Nanobody substitutions at an EthD interface

An arginine on a strand of EthD, the ethyl tert-butyl ether degradation protein from Pseudomonadota, marks one edge of the site this nanobody is modelled against. The rest is largely nonpolar helix and loop, with a few charges. All structures and effects on binding described here come from computation rather than experiment.

Target sequence: MEKIATGATHDDPTVTFYVIYTGGPDARFDRNWYVDHHLPLVMKSWSKYGLESVAALFRSGEQNGTQVICECNFRDMAAVHAAFDSPEAAAVMADVIHFTELMPQRLRVVPI

Starting nanobody: EVQLVESGGGLVQAGGSLRLSCVASGITIKNDMMAWYRQPPGNERDWVATIVLGLTKYADSVKGRFTVSRDNAKNTLYLQMNSLEPEDTATYYCWDWHYQIWGQGTLVTVSS

Modelled complex:
């Protein structure tokens, strides 16, 4: 698991999104580009808006379904909106074509 | 309400051309990551093409025959399909990353 973080505190609740890439085990996903280029670009682009950390998880084995998960922690929902609506968002998404054709689906989670 | 509505599908002979449209309402699609997918009868949805910031990428099966584009003034994504083959028969869907939404689909049938 590769993690990049900005050192946020635990005093306030954070908002967690997972970015999920679903497909066959042979679908193109350049893991080295994702970890070495994409995730740093995401942090560089969105940390000023309140993105606190990203962590990538890669599926072991050769089954269909979820192949890659990225855990994205934001300071609050306002930070989420600022990041996704930012001028940088298009450049972040343009980088996806460098590592995969899989659709990056977002899932907000709420802890119990 | 945010919607994507595809149109332009129909019956066409092999070797023919069609242009599909995906009209967005309730959003501005200008720089969004957007994609075309297709679902052949009885099969899973397959990626066709992606556009983001004017950058484009295509599935190998459609390269040189299909062109994705968008018209910001009309808030519309297009798929120009040339040299159609019976294997291109499918329901075609557009997708927008920012809003995580699909259109309803438009059926393309290519007869031999």
């Amino acid at each position: 698991m590769e993690k990049i973080a900005t050192g946020a505190t635990h005093d306030d609740p954070t908002v967690t999104f997972y970015v999920i890439y679903t497909g066959g085990p042979d679908a193109r996903f350049d893991r080295n580009w994702y970890v070495d280029h994409h995730l740093p670009l995401v942090m560089k682009s969105w940390s000023k808006y309140g993105l606190e950390s990203v962590a990538a998880l890669f599926r072991s084995g050769e089954q269909n379904g979820t192949q890659v998960i990225c855990e994205c922690n934001f300071r609050d929902m306002a930070a989420v909106h600022a990041a996704f609506d930012s001028p940088e968002a298009a450049a972040v998404m343009a980088d996806v074509i460098h590592f995969t054709e899989l659709m990056p689906q977002r899932l907000r989670v709420v802890p119990i | 309400e945010v919607q994507l509505v595809e149109s332009g599908g129909g019956l066409v002979q092999a070797g023919g051309s069609l242009r599909l449209s995906c009209v967005a309402s309730g959003i501005t699609i200008k720089n969004d990551m957007m994609a075309w997918y297709r679902q052949p009868p009885g099969n899973e949805r397959d990626w066709v093409a992606t556009i983001v910031l004017g950058l484009t990428k295509y599935a190998d099966s459609v390269k040189g025959r299909f062109t994705v584009s968008r018209d910001n003034a009309k808030n519309t994504l297009y798929l120009q399909m040339n040299s159609l083959e019976p294997e291109d028969t499918a329901t075609y869907y557009c997708w927008d990353w920012h809003y995580q939404i699909w259109g309803q689909g438009t059926l393309v049938t290519v007869s031999s």

Numbering runs sequentially along each chain, not by an antibody scheme. Substitutions are always in the nanobody, and each variant is compared with the working design, the best so far, initially the starting sequence.

Leu53Ile changes a CDR2 residue that rests on the target's helical Ala90 and Ala91. The variant ranks lower. Isoleucine keeps only Ala90, perhaps because branching nearer the backbone shortens its reach.

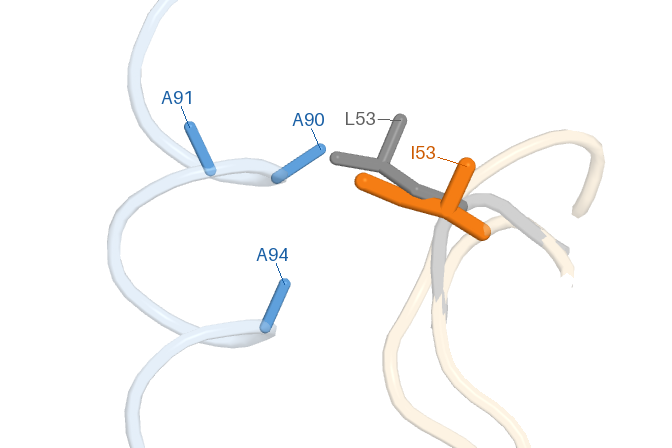
Leu53Ile beside target Ala90, Ala91 and Ala94, with the old side chain gray, the new one orange and target residues blue. Dashes in these pictures mark polar contacts in a single prediction; the description keeps to bonds found in a majority of the models.

Thr50Ile + Trp97Met replaces a CDR2 threonine that grazes target Ile97 and a CDR3 tryptophan lying against target Phe84, Met93, Pro104 and Arg106. The pair is expected to hurt. Ile50 meets target Ile97 and Glu101, but Met97 retains only Met93 and Pro104, losing a backbone hydrogen bond to Arg106. The nanobody's Lys57 also loses a hydrogen bond. The missing ring may matter, though neither change is isolated.

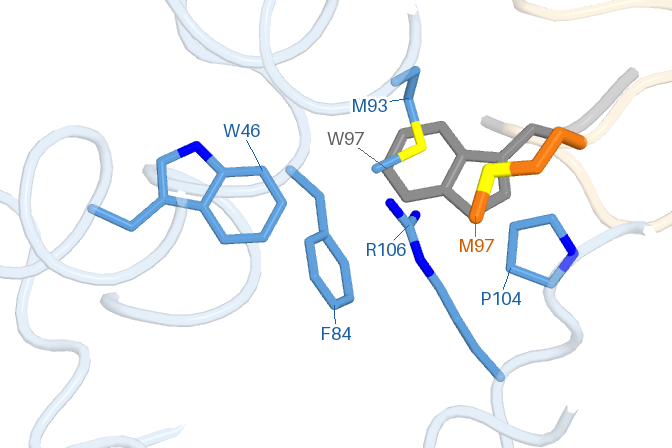
Trp97Met with target Trp46, Phe84, Met93, Pro104 and Arg106.

Leu53Phe puts an aromatic ring where leucine touches target Ala90 and Ala91. It is predicted to diminish binding sharply. Only the Ala90 contact survives; a rigid ring may fit this helix surface poorly, although the contacts do not explain so large a drop.

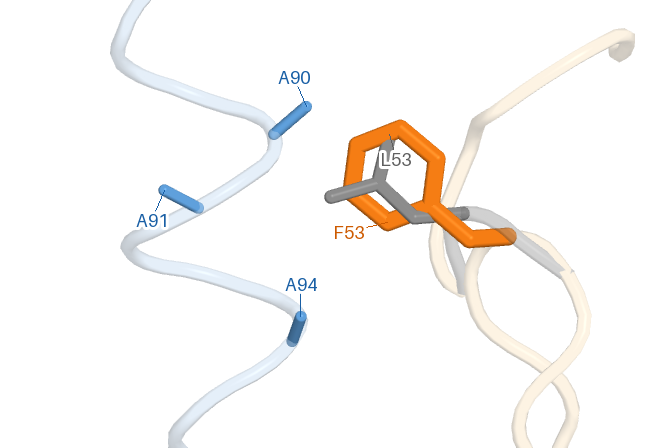
Leu53Phe near target Ala90, Ala91 and Ala94.

Trp97Thr + His98Ile alters that CDR3 tryptophan and its neighbor, which hydrogen bonds to target Asp85 and, through backbone atoms, to Phe84 and Arg106. This is predicted to be strongly deleterious, and no reliable binding mode emerges. Removing a broad nonpolar surface and a polar side chain together probably leaves the loop poorly anchored.

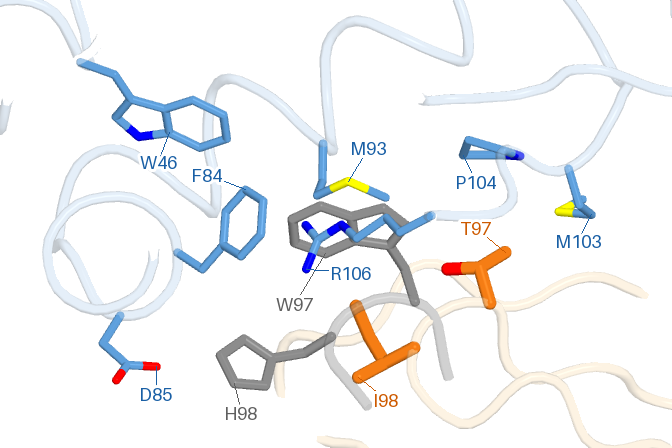
Trp97Thr + His98Ile among target residues including Phe84, Asp85, Met93 and Arg106.

Val52Ile + Leu53Gln changes adjacent CDR2 residues, the valine on target Met93 and Ala94 and the leucine on Ala90 and Ala91. The combination is predicted to impair binding. Ile52 adds target Ala90, while Gln53 gives up Ala91. Either extra bulk or a polar amide on a nonpolar patch could be responsible.

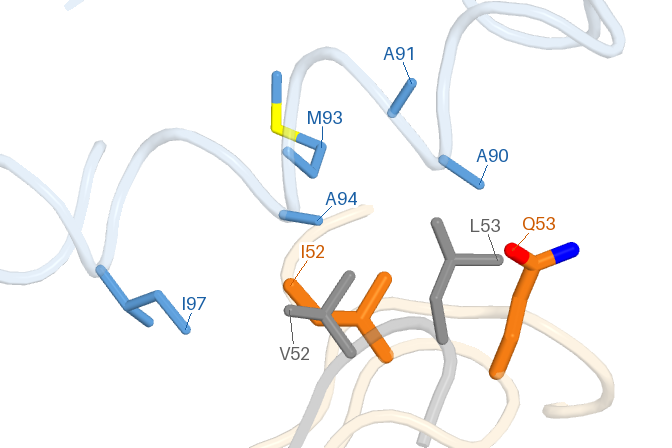
Val52Ile + Leu53Gln with target Ala90, Ala91, Met93, Ala94 and Ile97.

Asn31Arg lengthens a CDR1 residue that only brushes target Ala90. It is expected to help, and joins the working design. Arginine itself still makes little contact, but the nanobody's Asp32 now lies against target Ala90 and Met93, and His98 against target Asp85. The benefit may be indirect, through how the loops settle.

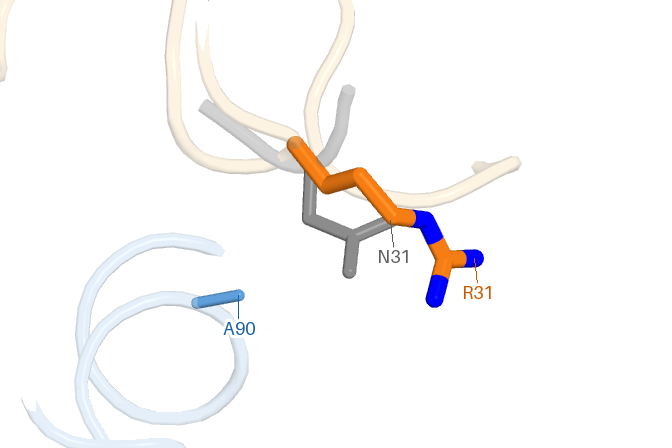
Asn31Arg next to target Ala90.

Asp32His follows in CDR1, replacing the aspartate on target Ala90 and Met93. This variant ranks far lower. Histidine finds no stable partner, and CDR3 loses packing against target Trp46 and Asp85. The short acidic side chain may help position the neighboring loops.

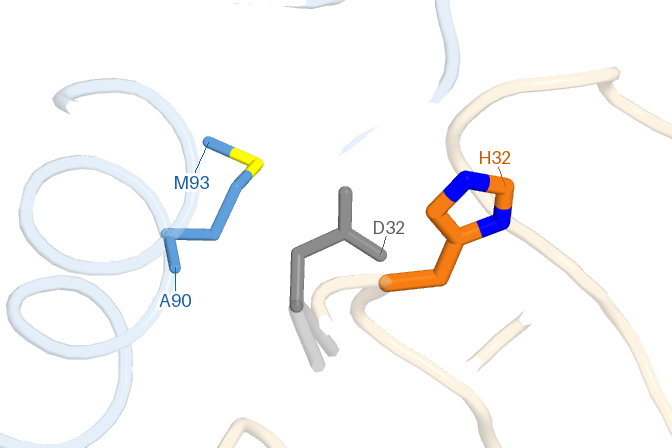
Asp32His with target Ala90 and Met93.

Leu55Met exchanges a CDR2 leucine touching target Ile97 for a more flexible side chain. The change is predicted to be neutral and is not kept. Methionine reaches target Ala94 as well, so additional packing here apparently brings little.

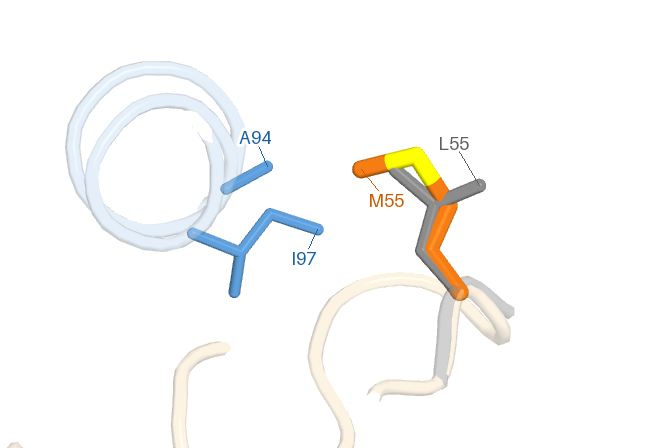
Leu55Met beside target Ala94 and Ile97.

Val52Tyr enlarges the valine seated on target Met93 and Ala94. It is expected to hurt badly, and the nanobody can no longer be placed with confidence. There is probably too little room for a ring so close to the helix.

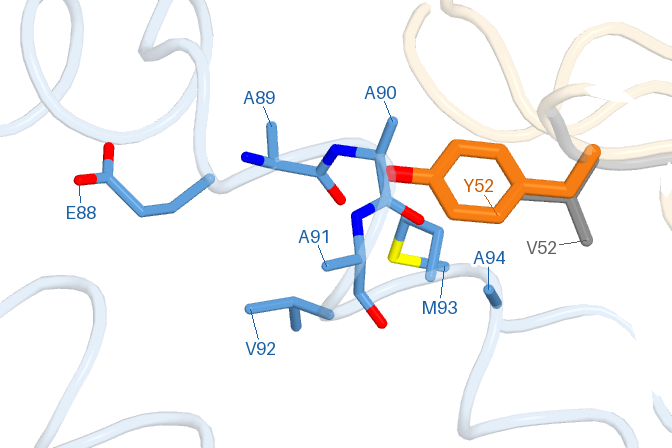
Val52Tyr laid onto the earlier design's pose, with target residues Glu88 through Ala94.

Leu53Ile + Leu55Gly changes two leucines, which at this stage touch target Ala90 and Ile97 respectively. Together they are predicted to improve binding, and both are carried forward. Ile53 stays on Ala90 and Gly55 has no lasting contact, while the nanobody's Val52 and Lys57 take up packing on target Ile97. Asp32 leaves target Ala90. Glycine may let CDR2 settle differently. Leu53Ile alone ranked lower, which points toward the glycine, but that comparison used an earlier background.

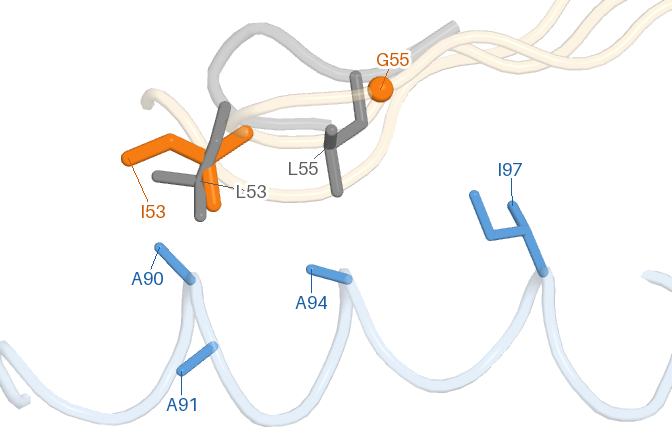
Leu53Ile + Leu55Gly with target Ala90, Ala91, Ala94 and Ile97.

Met33Phe replaces a CDR1 methionine nestled against target Met93, Val96 and Pro104. The variant ranks about level, so methionine stays. Phenylalanine touches the same residues, though Val52 loses target Met93. This nonpolar patch seems to accept either shape.

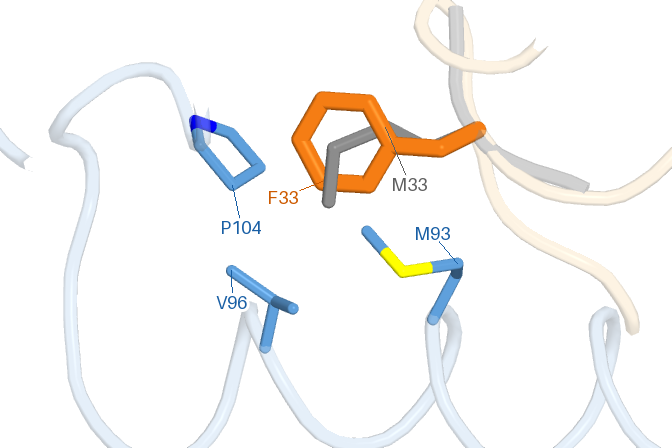
Met33Phe against target Met93, Val96 and Pro104.

His98Glu swaps out the histidine that packs against and hydrogen bonds to target Asp85, with a backbone bond to Arg106. A large loss of binding is predicted, with no trustworthy pose. Repulsion between glutamate and the target's aspartate is a plausible cause.

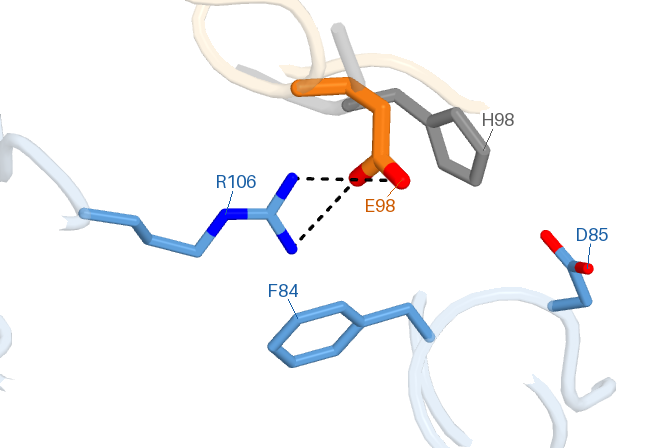
His98Glu with target Phe84, Asp85 and Arg106.

Trp95Arg + His98Lys puts positive charges in place of that histidine and a CDR3 tryptophan covering target Met103 and Pro104. The pair is predicted to impair binding severely. Arg95 holds only Met103, Lys98 keeps only the backbone bond to Arg106, and several CDR1 and CDR2 contacts with the helix disappear. Opposite charge alone evidently does not secure target Asp85, though either substitution could drive the loss.

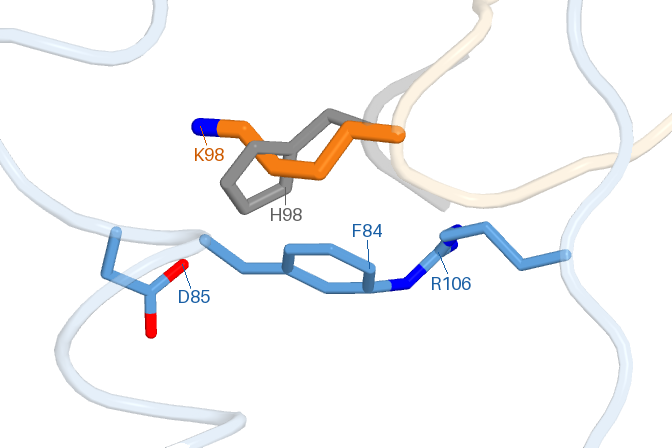
His98Lys near target Phe84, Asp85 and Arg106.

Lys57Tyr removes a CDR2 lysine that forms a salt bridge with target Glu101, packs on Ile97 and hydrogen bonds to its backbone, despite lying near the positive Arg28. The variant ranks much lower. Tyrosine touches only target Ala94, and Asp32 and Val52 lose target Met93. The lysine's polar contacts probably help hold the nanobody in register.

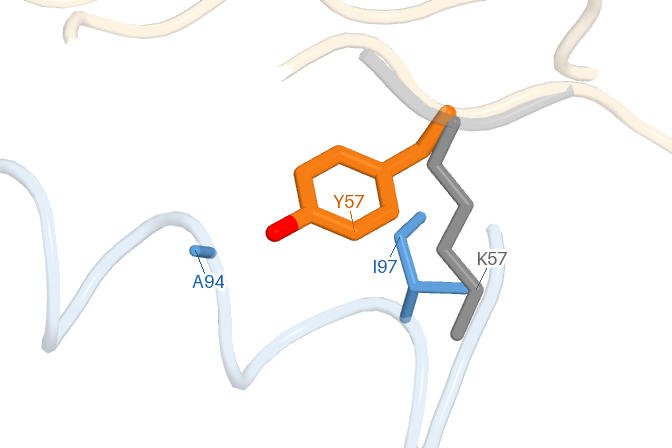
Lys57Tyr with target Ala94 and Ile97, the old binder laid onto the new pose.

Val52Met lengthens the valine, now in contact with target Met93, Ala94 and Ile97. It is predicted to be highly deleterious, leaving the placement uncertain. As with tyrosine, crowding seems likely, even for a flexible side chain.

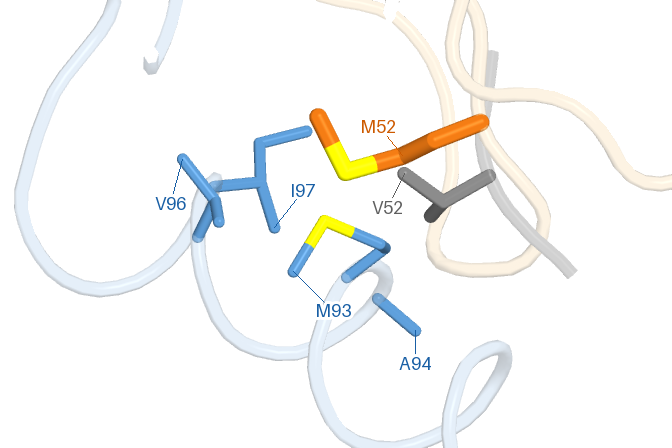
Val52Met with target Met93, Ala94, Val96 and Ile97.

Lys57Glu reverses the charge of the lysine lying between target Arg28 and Glu101. This is expected to hurt greatly, and no dependable complex results. Any attraction to Arg28 is apparently outweighed by losing the salt bridge and facing Glu101 with a like charge.

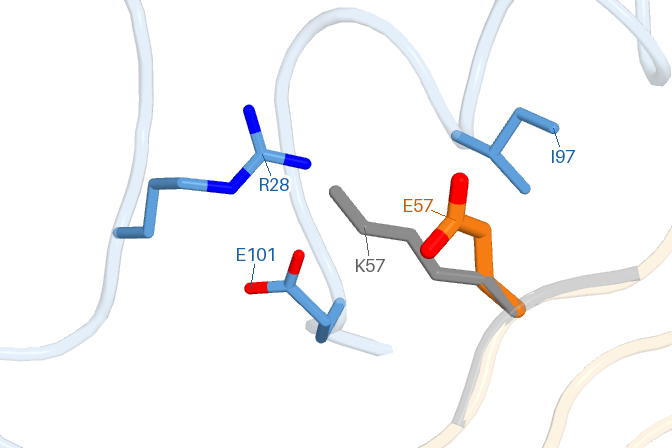
Lys57Glu laid onto the earlier design's pose, with target Arg28, Ile97 and Glu101.

Gln100Glu adds a charge to a CDR3 residue that packs on target Gln105 and Arg106 and hydrogen bonds to the backbone of Pro104 and Arg106. It is predicted to boost binding and is kept. Glutamate trades those hydrogen bonds for a salt bridge with Arg106, likely the source of the gain. The nanobody's Trp97 also picks up target Ala89 and releases Pro104.

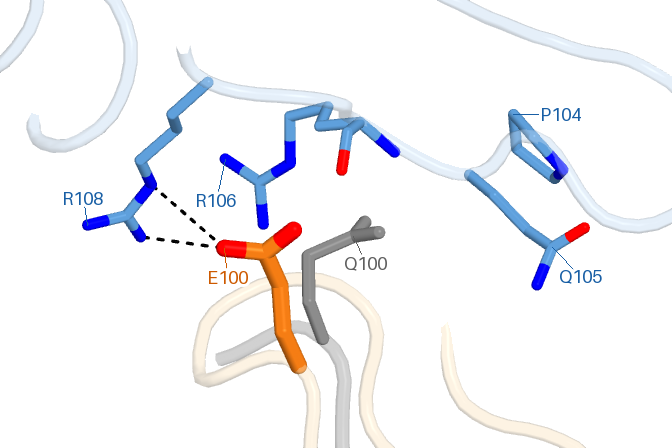
Gln100Glu with target Pro104, Gln105, Arg106 and Arg108.

The best design overall carries Asn31Arg + Leu53Ile + Leu55Gly + Gln100Glu. It ranks far higher than the start, and its predicted interface is confident.

Final nanobody: EVQLVESGGGLVQAGGSLRLSCVASGITIKRDMMAWYRQPPGNERDWVATIVIGGTKYADSVKGRFTVSRDNAKNTLYLQMNSLEPEDTATYYCWDWHYEIWGQGTLVTVSS

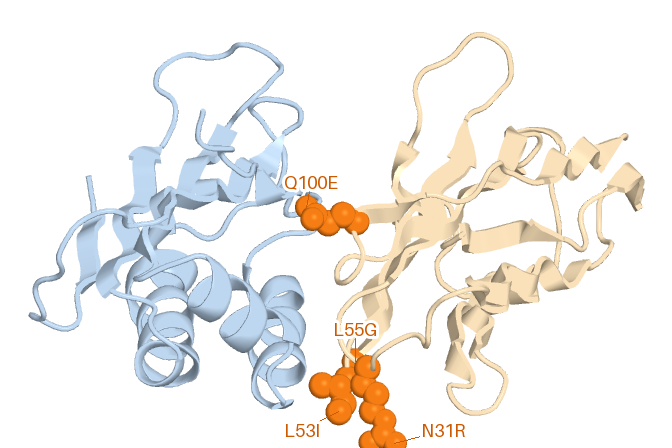
The final complex, with the target pale blue, the nanobody pale orange and side chains that differ from the start as orange spheres.

Against this target, the predictions favor a nonpolar core flanked by matched polar contacts. Nanobody position 33 takes methionine or phenylalanine on target Met93, Val96 and Pro104, and a compact valine at 52 suits the helix. Tryptophans at 95 and 97 cover target Met103 and the Phe84–Met93 region, although they were only replaced in pairs with other changes. Around that core, the models prefer lysine at 57 for target Glu101, histidine at 98 for target Asp85, and glutamate at 100 for target Arg106. They also favor Arg31 beside Asp32 in CDR1, and Ile53 together with Gly55 in CDR2. They argue against larger side chains at 52, rings at 32, 53 or 57, and acids at 57 or 98, which face the target's own negative charges.